Q: The target is a bacterial bAvd-like domain-containing protein: MKYPKIERYSLGQMTQAKILELVECVLTASSTPERSRVEILFRASALLDLVKLQIRLGYEVQALNEKYYLTLQTKLQEIGKMLGGWIKTTTKGAR

The starting nanobody, numbered sequentially along its chain, is: DVQLVESGGGLVQPGGSLRLSCAASESIAGVLLLAWYRQGPGEQRELVAVIFITGRLYYADSVKGRFTISRDNAKNMVYLLMSNLRPEDTAVYYCNRVGYGPWGQGTQVTVSS

A model of the two together, with the target as the first chain:
């Protein structure tokens, strides 16, 4: 196919947009009272899932080399652990 | 906007099962998070189950192991299969996108002997 650069650019723009939405959700969650925070944290977690898929697609269409792909996925998994812990704390606060 | 209409509620004995349905007016294939909520008499609405666009699932501790959320993107449907129902599950159940403000009418589930 003769349009790999245009498709790689569009994927990059879509990925950047989702990363910005993720950042917005995390910042919003940090300024939201704990008892109202859970829904924005779920949104952040869902956006992170999409970013991970988009990064994988970037690797599969050769827009990212393997070293950068693995580095990015490692960082995204670290963020996922933080969000998972935050969700657990937020949903288990009633005792 | 997307309208979500709940159905399938009713009266059931303790230990019984029900399947709730949620019909969407538009495609749900791109919706990041769909959820069931419930509101018991005199209580605040609470989150019961969430299904992520990726298929990841979340359940409130009170329903874990008893309730199953699923989605059928081809039919624009969200489901909640409720098993081993208890009187404490009595509530109006709502389906919605997580974080979305407008609520449907809900569907009443009553668990009583």
């Amino acid at each position: 196919m003769k349009y790999p650069k245009i498709e790689r650019y569009s994927l990059g723009q879509m990925t950047q947009a989702k990363i910005l939405e993720l950042v917005e959700c995390v910042l919003t969650a940090s300024s939201t009272p704990e008892r109202s925070r859970v829904e924005i944290l779920f949104r952040a977690s869902a956006l992170l899932d999409l970013v991970k898929l988009q990064i994988r697609l970037g690797y599969e269409v050769q827009a990212l080399n393997e070293k950068y792909y693995l580095t990015l996925q490692t960082k995204l998994q670290e963020i996922g652990k933080m969000l998972g812990g935050w969700i657990k704390t937020t949903t288990k606060g009633a005792r | 906007d997307v309208q979500l209409v709940e159905s399938g509620g009713g009266l059931v004995q303790p230990g019984g099962s029900l399947r709730l349905s949620c019909a969407a007016s538009e495609s749900i294939a791109g919706v990041l998070l769909l959820a069931w909520y419930r509101q018991g008499p005199g209580e605040q609405r609470e989150l019961v189950a969430v299904i992520f666009i990726t298929g990841r699932l979340y359940y409130a501790d009170s329903v874990k192991g008893r309730f199953t959320i699923s989605r059928d993107n081809a039919k624009n449907m969200v489901y909640l299969l409720m098993s081993n129902l208890r009187p404490e599950d009595t509530a109006v159940y709502y389906c919605n996108r997580v974080g979305y403000g407008p609520w449907g009418q809900g569907t009443q589930v009553t668990v009583s002997s």

A: Every structure and outcome here is a computed prediction, with no laboratory measurement behind it.

Q: What does R56Y + Y58W do in the nanobody's CDR2? I'll guess nothing for now.

A: Predicted affinity decreases sharply, and the mutant has no reliable placement on the target. R56 forms a salt bridge with target D49 and a hydrogen bond to target S45, while Y58 rests against target F42 and T91. Tyrosine cannot supply the charge and tryptophan may be too large, so either change could be responsible.

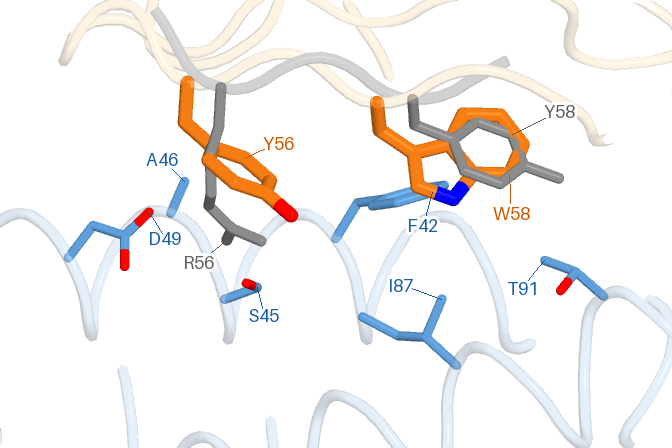
Y58W and R56Y near target F42, S45, D49 and T91, with old side chains gray, new ones orange and target residues blue. Each close-up shows one of several predicted models, with close polar atoms joined by dashes; some don't hold up in repeat predictions, and the text doesn't count them.

Q: And T54Y + Y58A in CDR2, with G99H in CDR3?

A: There is a large decrease in predicted affinity, with no dependable bound structure. Tyrosine may not fit where the small T54 hydrogen-bonds to target D49, and alanine removes the ring that meets target F42. G99 only grazes target E39.

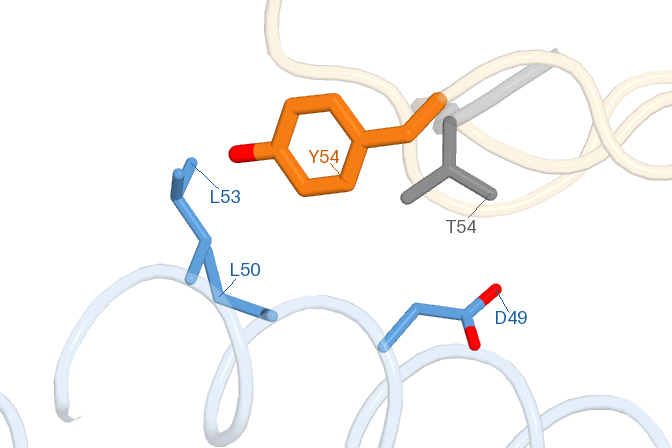
T54Y beside target D49, L50 and L53.

Q: What about L33F in CDR1 + I53A in CDR2 + G99F?

A: Again predicted affinity decreases steeply, and the docking is uncertain. L33 nestles among target F42, R43 and A46, where a rigid ring may be awkward. Alanine probably falls short of target L50, which I53 touches.

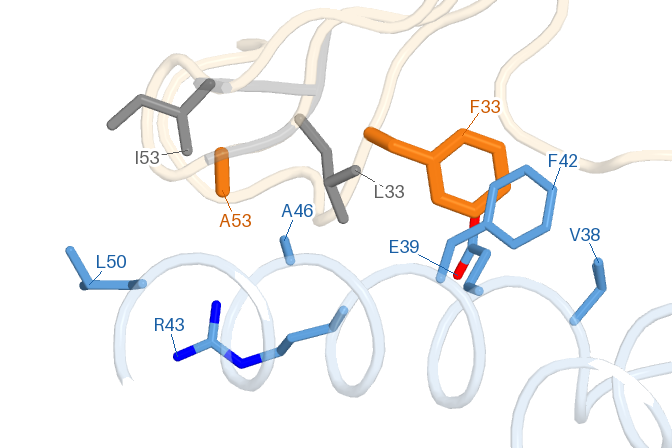
L33F and I53A near target F42, R43, A46 and L50.

Q: How does L32F + V50F fare, in CDR1 and CDR2?

A: Predicted affinity decreases greatly, leaving no trustworthy pose. The nanobody's L32 lies against target L50, and its V50 against target F42. Both stay hydrophobic but grow, which suggests crowding at one site or both.

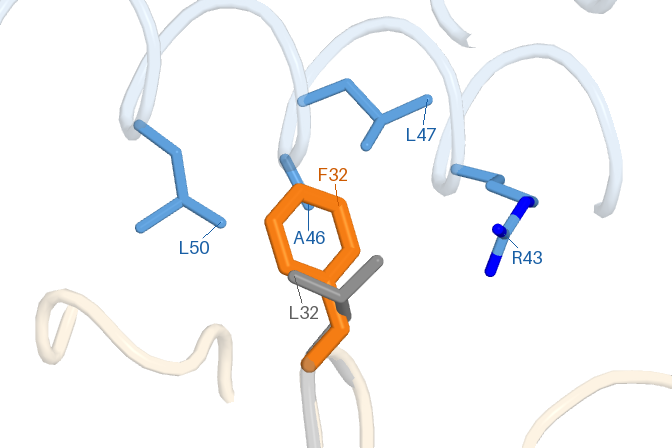
L32F, overlaid on the earlier design's pose, near target A46, L47 and L50.

Q: Next, L32Y + L33Y + R56Q?

A: This brings a large decrease in predicted affinity, and no clear binding mode. Bulky rings with polar tips replace the leucines on the target's helical surface, and neutral glutamine cannot form a salt bridge with target D49. Their effects cannot be separated.

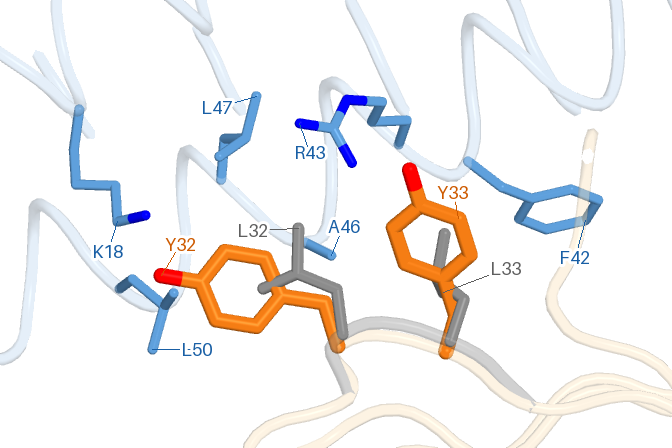
L33Y and L32Y, overlaid on the earlier design's pose, near target F42, R43, A46 and L50.

Q: What happens with I53F + V98I, in CDR2 and CDR3?

A: Predicted affinity increases, making this the running best. Where I53 touches only target L50, F53 spreads across target D49, L50 and L53. I98 keeps valine's contact with target E39 and also reaches target F42. The nanobody's L32 slips off target L50, but the wider nonpolar coverage plausibly outweighs that.

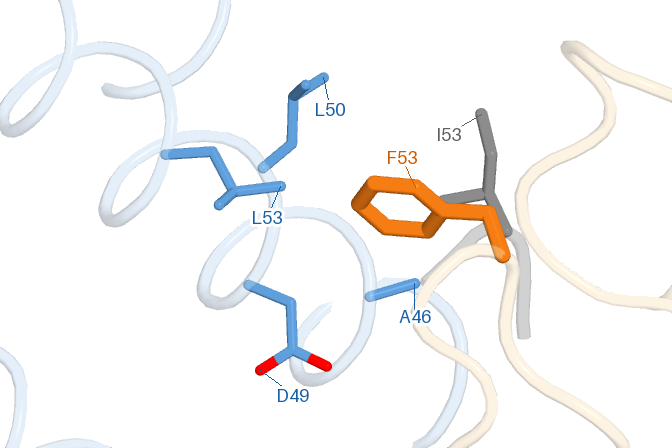
I53F among target A46, D49, L50 and L53.

Q: On that background, what about F52W + R56K in CDR2, with Y100K in CDR3?

A: Predicted affinity increases, and all three changes join the running best. W52 covers target F42, S45 and A46 as phenylalanine does, but adds a hydrogen bond to S45, something its ring NH allows. K56 preserves arginine's bonds to target S45 and D49. The nanobody's F53 gains target A46, while its T54 loses the hydrogen bond to target D49. Neither residue at 100 makes a lasting contact. W52 is a plausible contributor, though it is not tested alone.

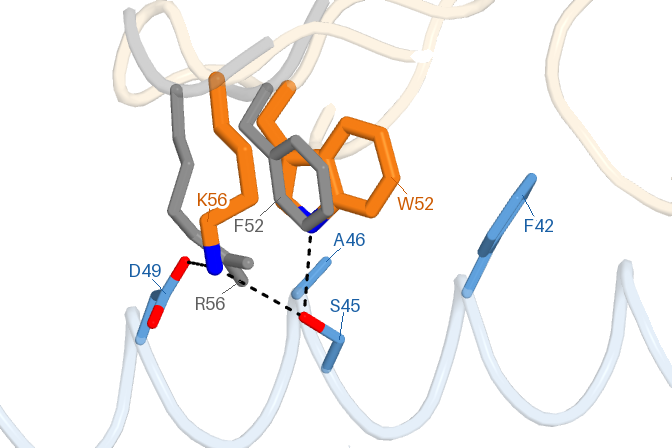
F52W and R56K facing target F42, S45, A46 and D49.

Q: And I28V + L34A in CDR1, with G99P?

A: Predicted affinity is essentially unchanged, so the running best stays. Positions 28 and 34 make no consistent target contact before or after. P99 leans on target R43, and K100 gains a salt bridge with target E39, but F53 loses target A46. These shifts may offset each other.

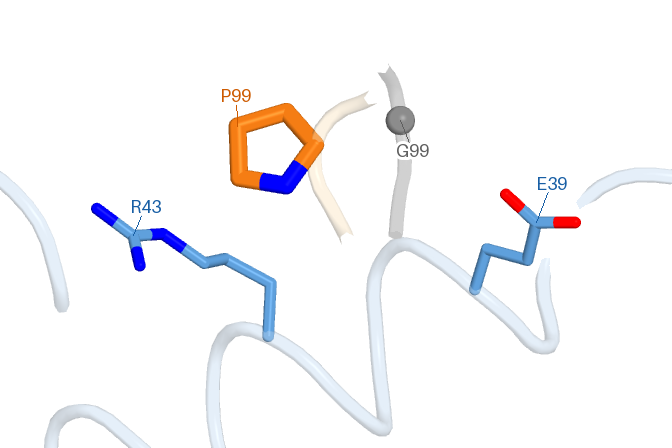
G99P near target E39 and R43.

Q: What does L32W + V50F + Y58F + G99L give?

A: A large decrease in predicted affinity, with an unresolved pose. In the running best, L32 sits against target A46, L47 and L50, where tryptophan may be too big. V50F and Y58F both alter the nanobody's surface around target F42. This second setback involving V50F hints at limited room, without isolating the cause.

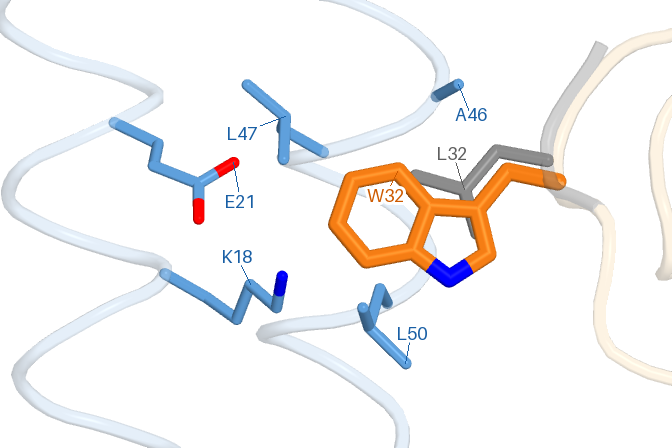
L32W near target A46, L47 and L50.

Q: How about L33A + T54H + I98N + G99H?

A: Predicted affinity decreases heavily, and the complex cannot be modelled with confidence. Alanine likely leaves a gap by target F42, R43 and A46. Histidine adds bulk beside target D49, and asparagine replaces the hydrophobic side chain resting on target E39.

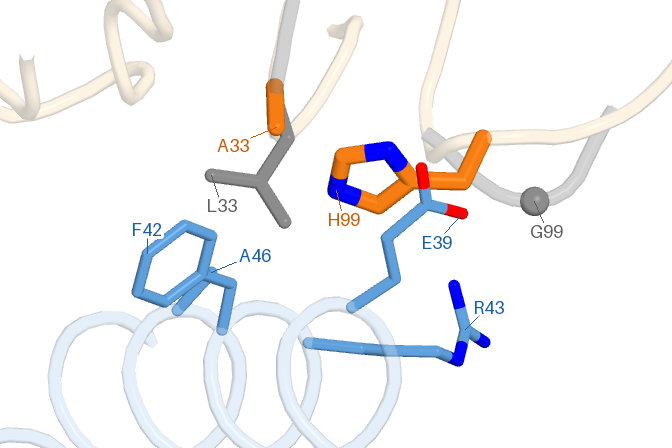
L33A and G99H, overlaid on the earlier design's pose, near target E39, F42, R43 and A46.

Q: And F53I + K56R + I98L?

A: Predicted affinity decreases sharply, with no settled pose. Removing the F53 ring gives up broad coverage of target A46, D49 and L50, and leucine branches differently from isoleucine beside target E39. Yet I53 and R56 both occur in the starting design, so the contacts do not fully explain so large a loss.

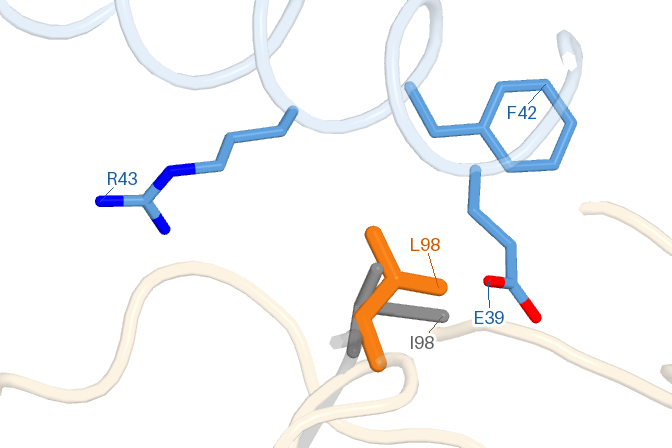
I98L near target E39, F42 and R43.

Q: What about I28V + V31W + L34A in CDR1, with G99P?

A: Here predicted affinity increases, and the mutant becomes the running best. P99 again meets target R43, and K100 pairs with target E39. The nanobody's framework D61 gains a salt bridge with target R95, while L32 loses target A46. Only V31W separates this from the earlier neutral mutant, so it makes the difference on this background. Since positions 28, 31 and 34 have no persistent target contact, its effect may be indirect, perhaps through the shape of CDR1.

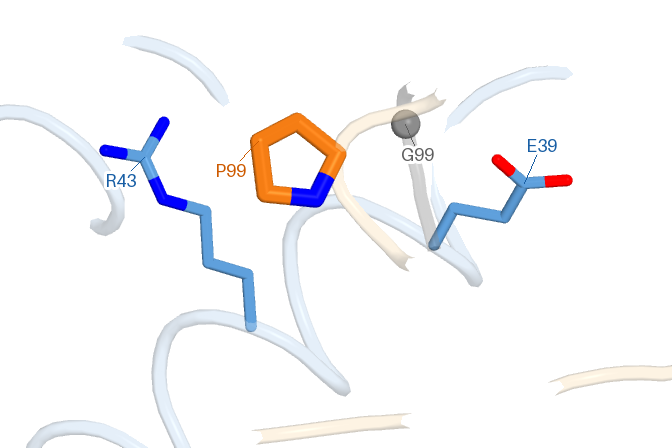
G99P beside target E39 and R43.

Q: From there, what does V28I + A29S + W52F + I98P do?

A: Predicted affinity decreases. F52 still touches target F42 and A46, but loses W52's contact and hydrogen bond with target S45. P98 gives up target E39, and CDR1 positions 28 and 29 stay out of steady contact. Elsewhere, L32 moves from target L50 to target A46 and L47, T54 leaves target D49, and D61 leaves target R95. The changes at 52 and 98 are the likeliest causes.

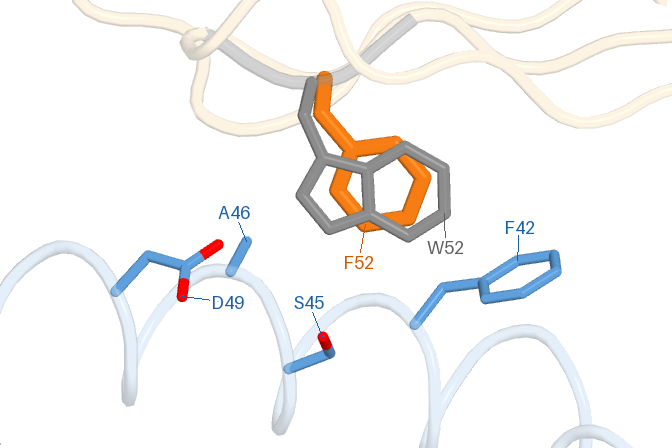
W52F facing target F42, S45, A46 and D49.

Q: And W52F + F53I + K56R + P99S?

A: The decrease in predicted affinity is large, and no convincing pose emerges. CDR2 reverts to its starting sequence, giving up the tryptophan that bonds to target S45 and the ring over target L50. Serine also replaces the proline against target R43. These losses may add up.

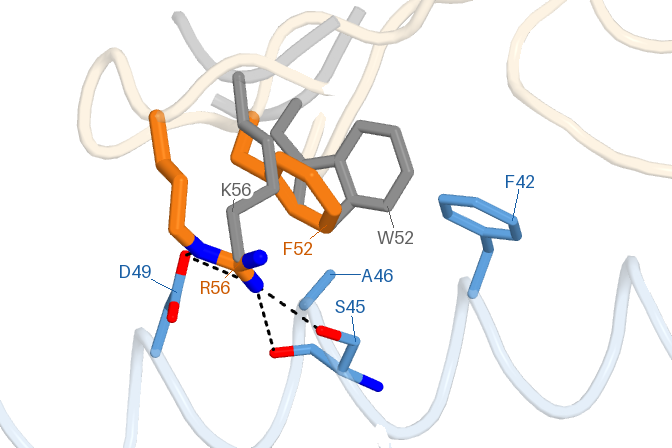
W52F and K56R near target F42, S45, A46 and D49.

Q: What comes of L33Q + K100E?

A: Predicted affinity decreases steeply. Q33 hydrogen-bonds to the backbone of target F42 and still touches F42 and A46, but loses leucine's contact with target R43. E100 puts a negative charge near target E39, probably turning attraction into repulsion. L32 regains target A46, but the D61 salt bridge and I98's contact with target E39 disappear. A new hydrogen bond need not make a better interface.

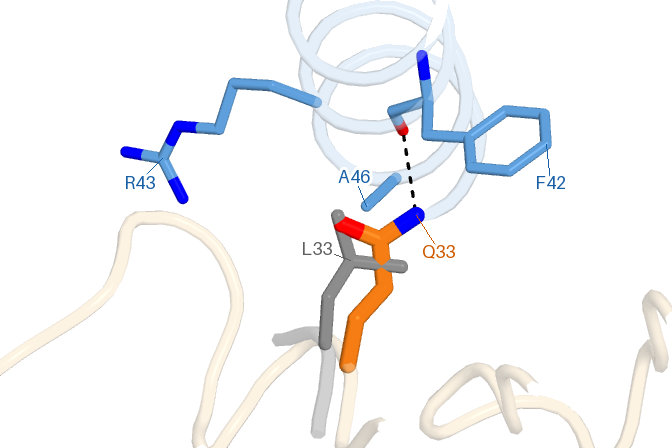
L33Q among target F42, R43 and A46.

Q: How does T54S + Y58T + P99T do?

A: It shows a large decrease in predicted affinity, with no reliable docking. Serine trims the side chain against target D49, T58 lacks the ring that spans target F42 and T91, and T99 replaces the proline by target R43. The lost ring is a reasonable suspect.

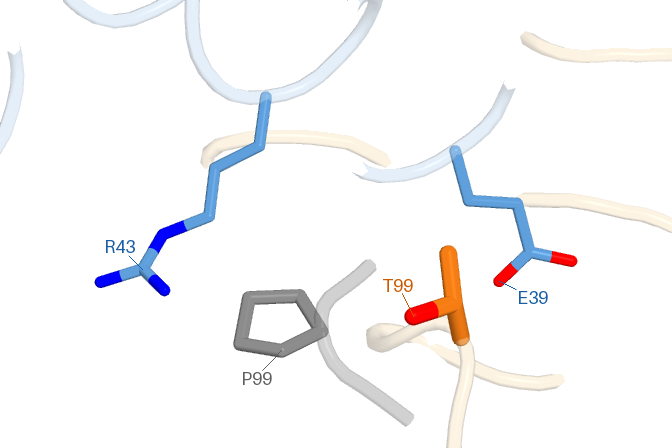
P99T, overlaid on the earlier design's pose, near target E39 and R43.

Q: And L33W + Y58W + P99T + K100R?

A: Predicted affinity decreases greatly, and the pose is again uncertain. Arginine keeps the positive charge facing target E39, but both tryptophans add bulk where L33 and Y58 meet target F42. Crowding is plausible, as is a cost from losing proline.

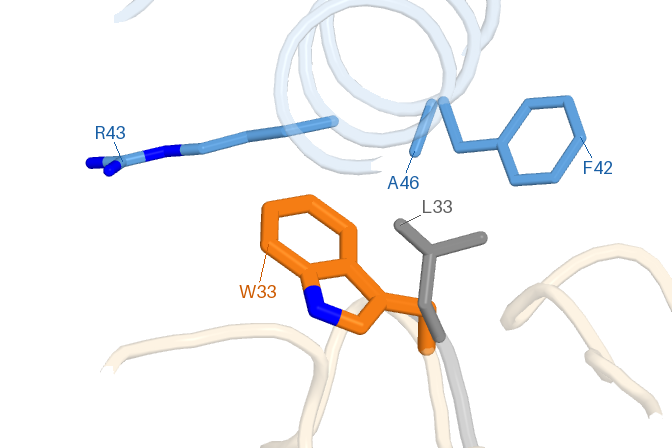
L33W near target F42, R43 and A46.

Q: Which design is best overall?

A: The one carrying I28V + V31W + L34A + F52W + I53F + R56K + V98I + G99P + Y100K. Its modelled interface is confident, and its predicted affinity is far above the start's: DVQLVESGGGLVQPGGSLRLSCAASESVAGWLLAAWYRQGPGEQRELVAVIWFTGKLYYADSVKGRFTISRDNAKNMVYLLMSNLRPEDTAVYYCNRIPKGPWGQGTQVTVSS

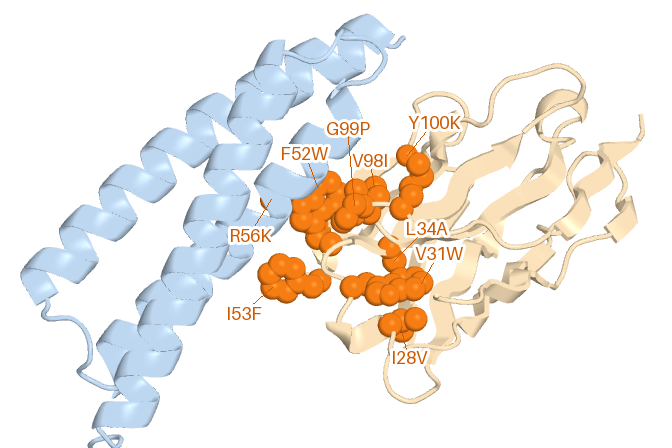
The whole final complex, with the target pale blue, the nanobody pale orange and side chains that differ from the start as orange spheres.

Q: What does this target want from a binder?

A: The predictions favor a close hydrophobic fit around target F42, provided by the nanobody's L33, L47, V50, W52 and Y58. Tryptophan at 52 also hydrogen-bonds to target S45. Phenylalanine at 53 and leucine at 32 cover target L50, and a small threonine at 54 sits by target D49.

Around that core they favor complementary charges: K56 with target D49, K100 with target E39, and D61 with target R95. Target E39 also takes a hydrogen bond from framework Y37 and contact from I98. Proline at 99 meets target R43, and tryptophan at 31 appears to help indirectly.

They disfavor aromatic rings at 32, 33, 50 and 54, replacing L33 or Y58, removing the positive charge at 56, and placing an acid near target E39. Those warnings all come from combined changes, so each is tentative for any single position.